# Substitutions in a nanobody against a sigma-70 region 4 protein

Our target is an RNA polymerase sigma-70 region 4 domain-containing protein from a Planctomycetaceae bacterium: MRLEQFTQIDPEVGDTIFKTHGLTYLERETVRLLFGLCGGYRKTREEITQYLGVSIDQVRLLEANAARKLKDVIV

Our starting binder is a nanobody: QVQLAESGGGLVQAGGSLRLSCAASGRSISNALMGWFRQAPGKERDFVAGITHSGRTTYYADSVKGRFTITRDNYKNTLYLQMDSLKPEDTAVYYCKGNFVSLAVLTIDEVWGQGTLVTVSS

Computed backbone of the complex, before any changes:
């Protein structure tokens, strides 16, 4: 495990998020970018707007929907 | 808020052993990625060992593999580092770190302890 990976989500929790049924592509990408999954640094919401080509309001909606779908995930 | 407090550091002869503890308060470590880092004088803080929230996966820096063992006790809310076959090169301040995730708000709270000094004499 490299040092930059240790500033991210627990890999087992990351795997659980990745496998969670019901997340749309953009919801999954938003969570991936927020948590820095797959070796990247965590992105700010502003950075996510530019990376995904969506508005800040759309990012907040994607987060809210993803959080709702993930709130009961047990790891 | 979450606080981490290391203990167990001290002076030990080369070849000896020490067990470090990191007691957490404010949140359970049962959902946290936990780890140990160390910083020798004049050097950057380096990764030592890590353990996933479930304890199923452990990680070690090459320099300590086979000599150090990371464990967790979720009942006591405490992280441990068993350090065997200590070398003078292991002399450093050892820090506990926890990455606490909240899926309800999609955040990671990174928490560091204050550090505990380990000195290994030849």
């Amino acid at each position: 495990m490299r040092l930059e990976q240790f500033t991210q989500i627990d890999p087992e929790v990351g795997d659980t998020i990745f496998k969670t049924h019901g997340l749309t592509y953009l919801e999954r990408e938003t969570v991936r970018l927020l948590f820095g999954l797959c070796g990247g640094y965590r992105k700010t919401r502003e950075e996510i707007t530019q990376y995904l080509g969506v508005s800040i309001d759309q990012v907040r909606l994607l987060e809210a929907n993803a959080a709702r779908k993930l709130k009961d995930v047990i790891v | 808020q979450v606080q981490l407090a290391e203990s167990g550091g001290g002076l030990v002869q080369a070849g000896g052993s020490l067990r470090l503890s990191c007691a957490a308060s404010g949140r359970s470590i049962s959902n946290a990625l936990m780890g140990w880092f160390r910083q020798a004088p004049g050097k950057e803080r380096d990764f030592v060992a890590g353990i996933t929230h479930s304890g199923r996966t452990t990680y070690y820096a090459d320099s300590v593999k086979g000599r150090f063992t990371i464990t967790r006790d979720n009942y006591k809310n405490t992280l441990y580092l068993q350090m065997d076959s200590l070398k003078p090169e292991d002399t450093a301040v050892y820090y506990c770190k926890g990455n606490f995730v909240s899926l309800a708000v999609l955040t990671i709270d990174e928490v560091w302890g204050q550090g505990t000094l380990v000195t290994v004499s030849s």

The site is largely helical. The nanobody's CDR3 lies against a hydrophobic patch that includes target Val31, Leu34, Phe35 and Leu70. CDR1 and CDR2 meet the acidic target residues Asp10 and Glu12, while framework residues cover target Leu3 and Phe6. Numbering runs sequentially along each chain, without an antibody scheme.

Every structure, gain, loss and neutral effect here is computed rather than measured. Each design makes one substitution in the best binder so far, which we call the reference.

## His53Met

His53Met, in CDR2, is predicted to be tolerated, with no real change. Methionine keeps the backbone hydrogen bond to target Asp10 and the packing on Asp10 and Val75. It gives up histidine's hydrogen bond to Glu12 but reaches Val13, perhaps an even trade. We keep histidine.

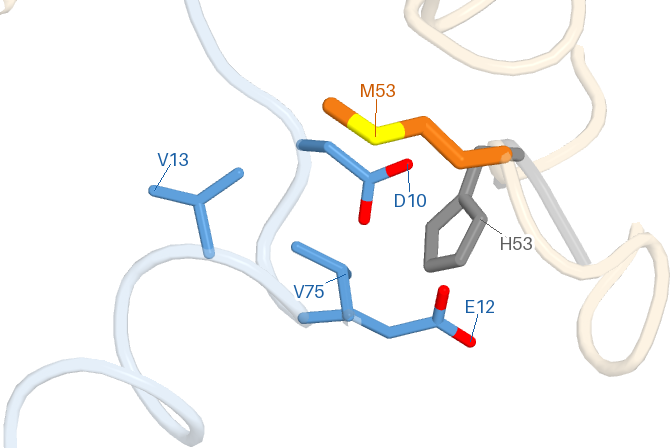
His53Met beside target Asp10, Glu12, Val13 and Val75, with the old side chain gray, the new one orange and target residues blue. Throughout, dashed lines are the polar contacts of just the one model drawn; the text goes by what most predictions agree on, which may be fewer bonds.

## Tyr59Val

Tyr59Val scores level with the reference. At this CDR2 position, tyrosine rests on target Met1, whereas valine touches Phe6. Binder Phe37, Lys97 and Asn99 meanwhile lose contacts with Phe6. The Met1 contact seems dispensable, but the swap earns nothing, so tyrosine stays.

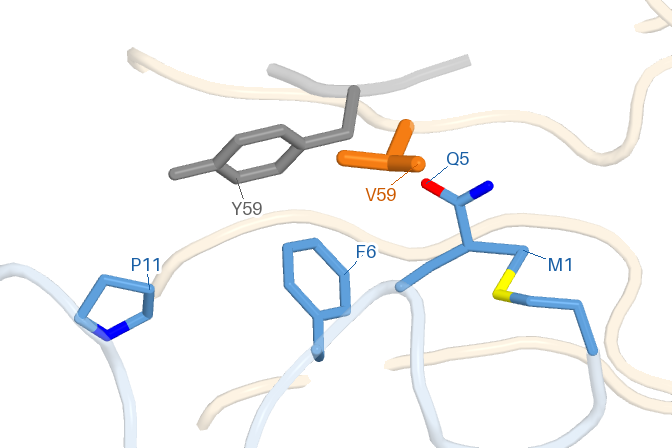
Tyr59Val with target Met1, Gln5, Phe6 and Pro11.

## Ser54Leu

Ser54Leu is predicted to weaken binding. The CDR2 serine donates a hydrogen bond to target Glu12, which leucine's side chain cannot do. The new design has no reliable placement on the target, so we can only infer that a larger, nonpolar group sits poorly beside this carboxylate.

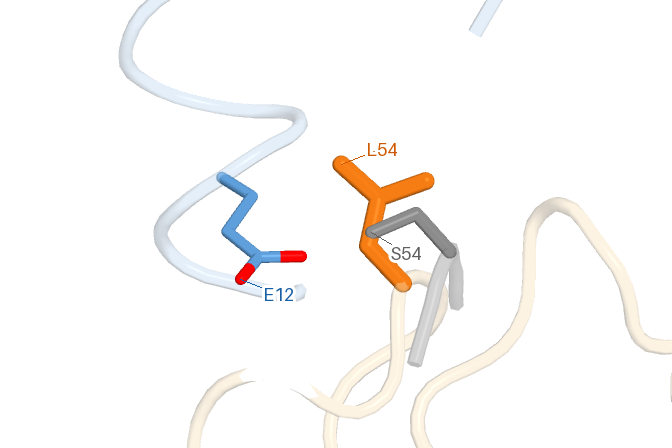
Ser54Leu next to target Glu12.

## Leu106Val

In CDR3, Leu106Val brings a predicted loss. Leucine nestles among target Val31, Leu34, Phe35, Glu63 and Ala67. With valine, the binding geometry becomes uncertain. Its shorter side chain may fail to reach into this mostly hydrophobic pocket, and we retain leucine.

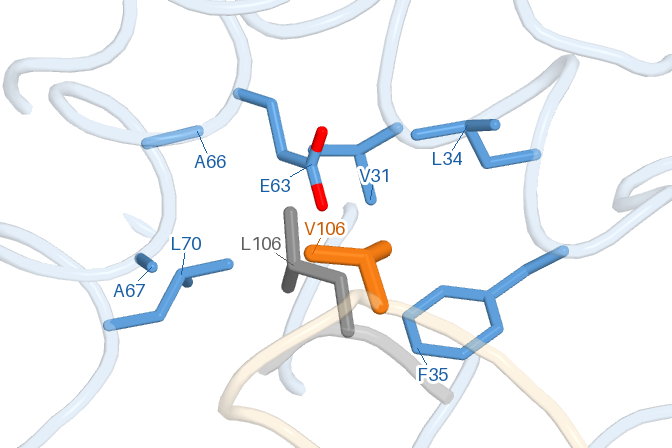
Leu106Val among target Val31, Leu34, Phe35, Glu63, Ala66, Ala67 and Leu70.

## Leu106Trp

Leu106Trp is predicted to be neutral. Tryptophan keeps leucine's partners and adds target Ala66 and Leu70, although binder Leu103 slips off target Ile17. The pocket appears to have room for a large ring without rewarding it. Our reference is still the starting nanobody.

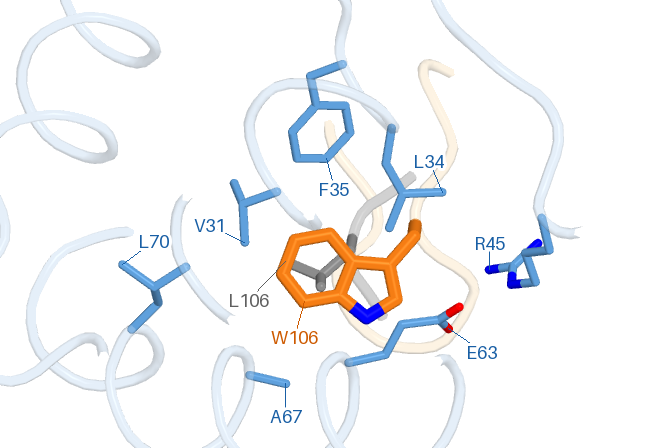
Leu106Trp with target Val31, Leu34, Phe35, Arg45, Glu63, Ala67 and Leu70.

## Leu33Lys

Leu33Lys, in CDR1, is predicted to strengthen binding. Leucine simply lies against target Phe6, Asp10 and Pro11. Lysine keeps the packing on Phe6 and Asp10, while its amino group forms a salt bridge with Asp10 and hydrogen bonds to the backbone of Phe6 and Gln8.

Binder His53 also gains a hydrogen bond to Asp10, though CDR2 loses some of its hold on Glu12, including the salt bridge from binder Arg56. A greasy stem with a charged tip probably suits this mixed surface. This design becomes the reference.

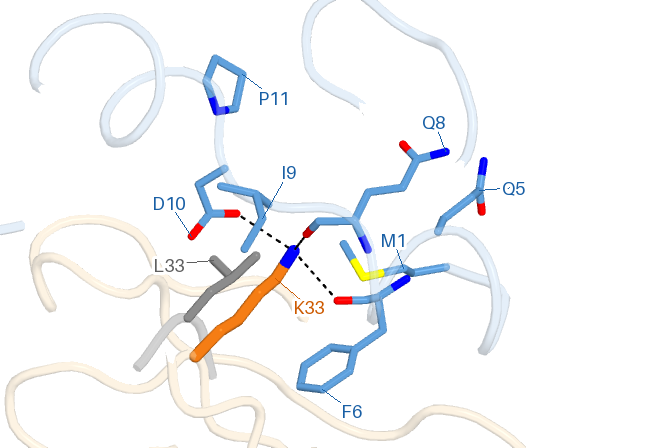
Leu33Lys with target Phe6, Gln8, Asp10 and their neighbors.

## Leu103Phe

Leu103Phe is predicted to stabilize the complex. In the reference, this CDR3 leucine touches target Ile17, Phe35 and Val73. Phenylalanine keeps these and extends to Val13, Leu70 and Val75, so its ring plausibly fills the hydrophobic hollow more completely. Binder Asn31 also picks up a hydrogen bond to the backbone of target Val73. We carry Phe103 forward alongside Lys33.

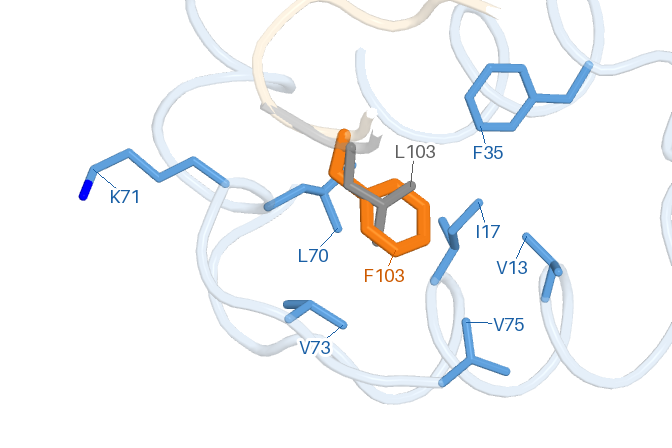
Leu103Phe among target Val13, Ile17, Phe35, Leu70, Lys71, Val73 and Val75.

## Ala104Leu

Next door, Ala104Leu scores below the reference. Alanine only grazes target Ala67 and Lys71, and leucine merely brushes Ala67. Binder Asn31 loses its hydrogen bond to target Val73. The extra bulk finds no pocket and may nudge the loops, so alanine remains.

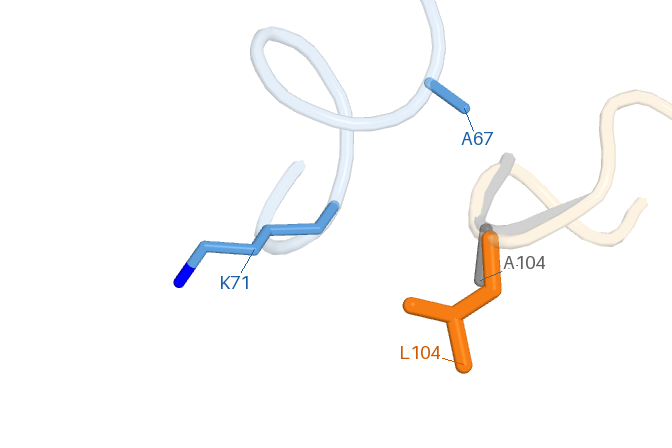
Ala104Leu near target Ala67 and Lys71.

## Leu106Phe

Leu106Phe is predicted to be tolerated, without gain. Like tryptophan, phenylalanine adds target Ala66 and Leu70 to leucine's contacts. Taken with the valine design, this suggests that the pocket needs leucine's reach and gains little from more. We stay with leucine.

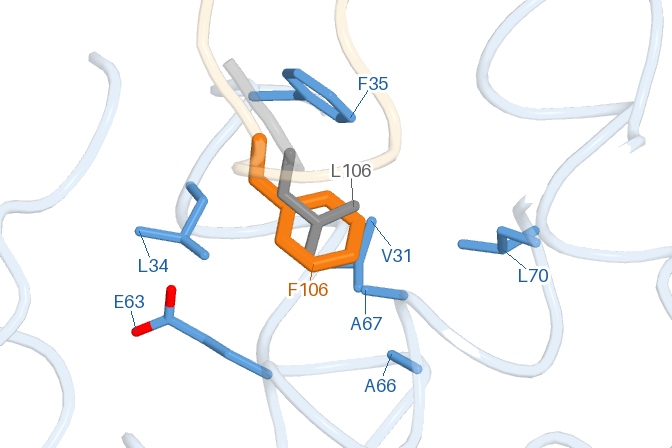
Leu106Phe among target Val31, Leu34, Phe35, Glu63, Ala66, Ala67 and Leu70.

## Asn31Arg

Asn31Arg is predicted to be damaging. The CDR1 asparagine hydrogen-bonds to the backbone of target Val73 and Val75 and packs against Val75. Arginine loses all this and hardly reaches Ile74, while CDR2 sheds hydrogen bonds to Glu12. A short amide seems better matched to the target's C-terminal backbone, and we keep it.

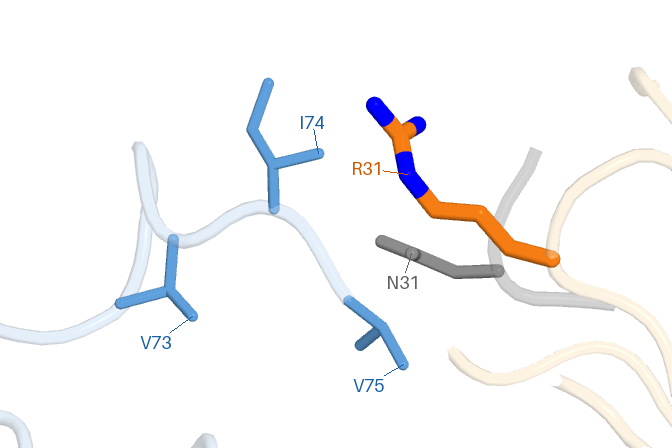
Asn31Arg beside target Val73, Ile74 and Val75.

## Gly35Asn

With Gly35Asn we see a large predicted loss. This CDR1 glycine makes only glancing contact with target Phe6, and the asparagine design cannot be placed with confidence. Glycine may matter for the space it leaves, either for Phe6 or for the binder's own residues. It stays.

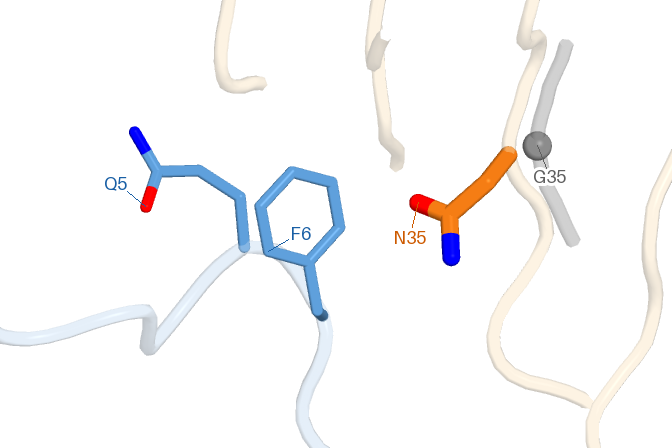
Gly35Asn near target Gln5 and Phe6.

## Met34Leu

Met34Leu, also in CDR1, scores above the reference. Both side chains are at most in light contact with target Phe6, and binder His53 and Ser54 actually lose backbone hydrogen bonds to Glu12. The contacts do not explain the gain, which might come from packing inside the nanobody. Leu34 joins the reference.

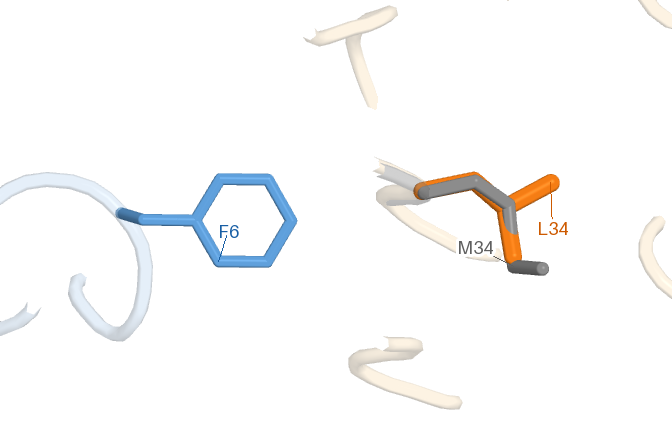
Met34Leu with target Phe6.

## Lys33Leu

Lys33Leu, restoring the original residue, is predicted to destabilize the complex severely. Leucine still packs on target Phe6 and Asp10, but the salt bridge and the hydrogen bonds to the target backbone disappear. Binder Asn31 and His53 lose contacts too. This supports the idea that lysine's charged tip is what counts, and we keep Lys33.

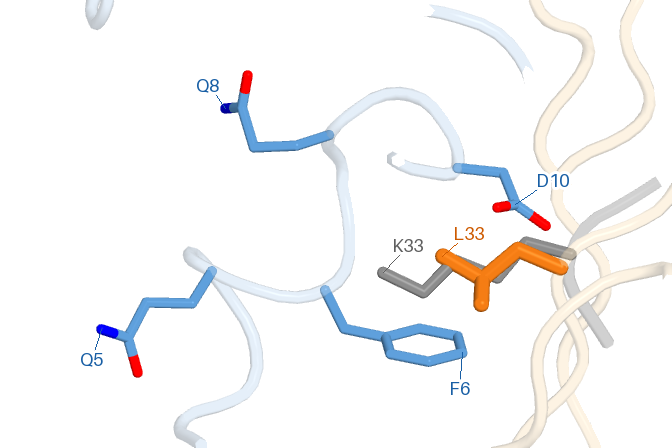
Lys33Leu with target Gln5, Phe6, Gln8 and Asp10.

## Phe103Asp

Phe103Asp scores far below the reference, and no dependable binding arrangement emerges. Aspartate would remove the ring that spans the target hollow around Ile17, Phe35 and Leu70. It would also put a charge among nonpolar side chains, where shedding water is costly. Phenylalanine remains.

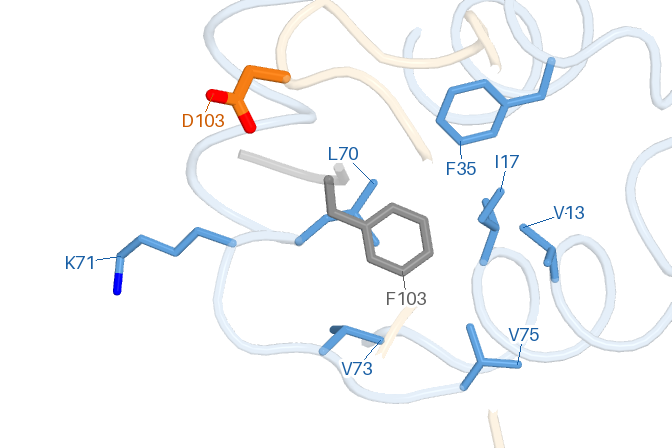
Phe103Asp laid onto the earlier design's pose, among target Val13, Ile17, Phe35, Leu70, Lys71, Val73 and Val75.

## Ser54Asn

Ser54Asn is predicted to weaken binding sharply. Serine now both hydrogen-bonds to target Glu12 and packs on Val75. Asparagine scarcely meets Glu12, and binder Asn31 loses its hydrogen bonds to the target's C-terminus. Since polar asparagine and nonpolar leucine both score below serine, small size probably matters here. We keep serine.

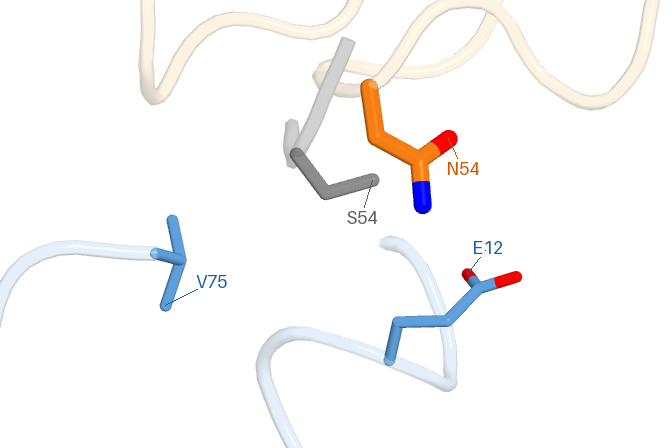
Ser54Asn beside target Glu12 and Val75.

## Lys33His

Lys33His is predicted to be highly damaging, and leaves the binder's position unresolved. Histidine is shorter, stiffer and mostly uncharged at neutral pH. It probably cannot reproduce lysine's combined hold on target Asp10 and the backbone of Phe6 and Gln8, so lysine stays.

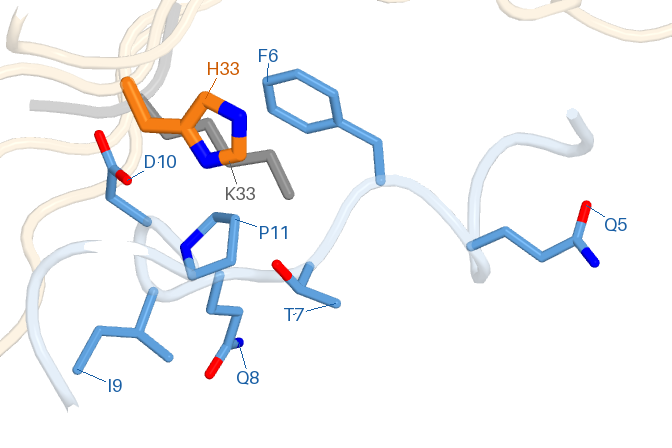
Lys33His with the target stretch from Gln5 to Pro11.

## Val105Thr

Val105Thr, in CDR3, is predicted to be advantageous. Neither residue holds a lasting contact with the target, so the interface offers no direct explanation. Threonine has much the same shape as valine, and its hydroxyl may suit an exposed loop position. We adopt it.

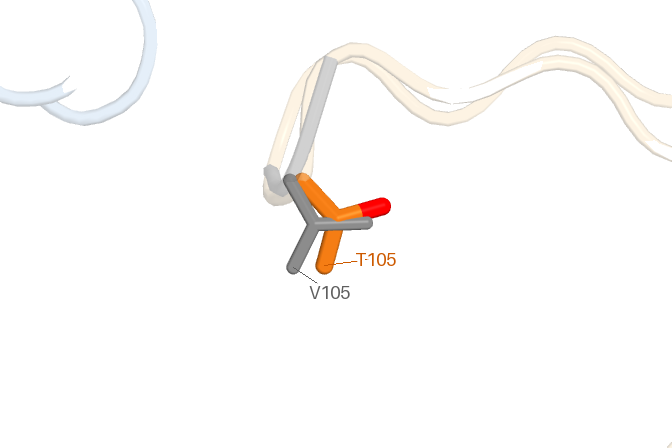
Val105Thr, with no target residue close enough to be drawn.

## What the predictions favor

The best design overall is Leu33Lys/Met34Leu/Leu103Phe/Val105Thr. It scores far above the starting nanobody, and its interface is predicted with confidence.

Its sequence is: QVQLAESGGGLVQAGGSLRLSCAASGRSISNAKLGWFRQAPGKERDFVAGITHSGRTTYYADSVKGRFTITRDNYKNTLYLQMDSLKPEDTAVYYCKGNFVSFATLTIDEVWGQGTLVTVSS

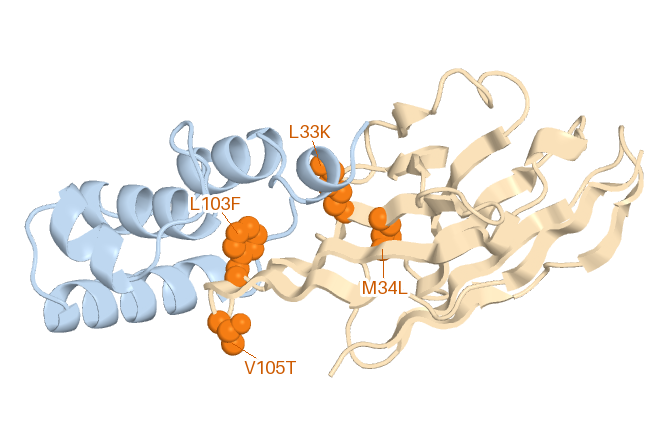
The final complex, with the target pale blue, the binder pale orange and the side chains that differ from the start as orange spheres.

The predictions favor hydrophobic anchors in CDR3. Binder position 103 wants a phenylalanine ring in the hollow around target Ile17, Phe35 and Leu70. Position 106 wants at least leucine's reach toward target Val31 and Leu34, with aromatic rings tolerated.

Around these anchors, they favor well-fitted polar groups on the binder: Lys33 for target Asp10 and the nearby backbone, Asn31 for the target's C-terminal backbone, and a small Ser54 for target Glu12. Binder Leu34 and Thr105 are also preferred, though their contacts do not tell us why.

On the binder, the predictions argue against a negative charge at 103, a shorter side chain at 106, a long arginine at 31, and leucine or histidine at 33. They also warn against added bulk at Gly35, Ser54 and Ala104, where the small original residues score above every replacement tried.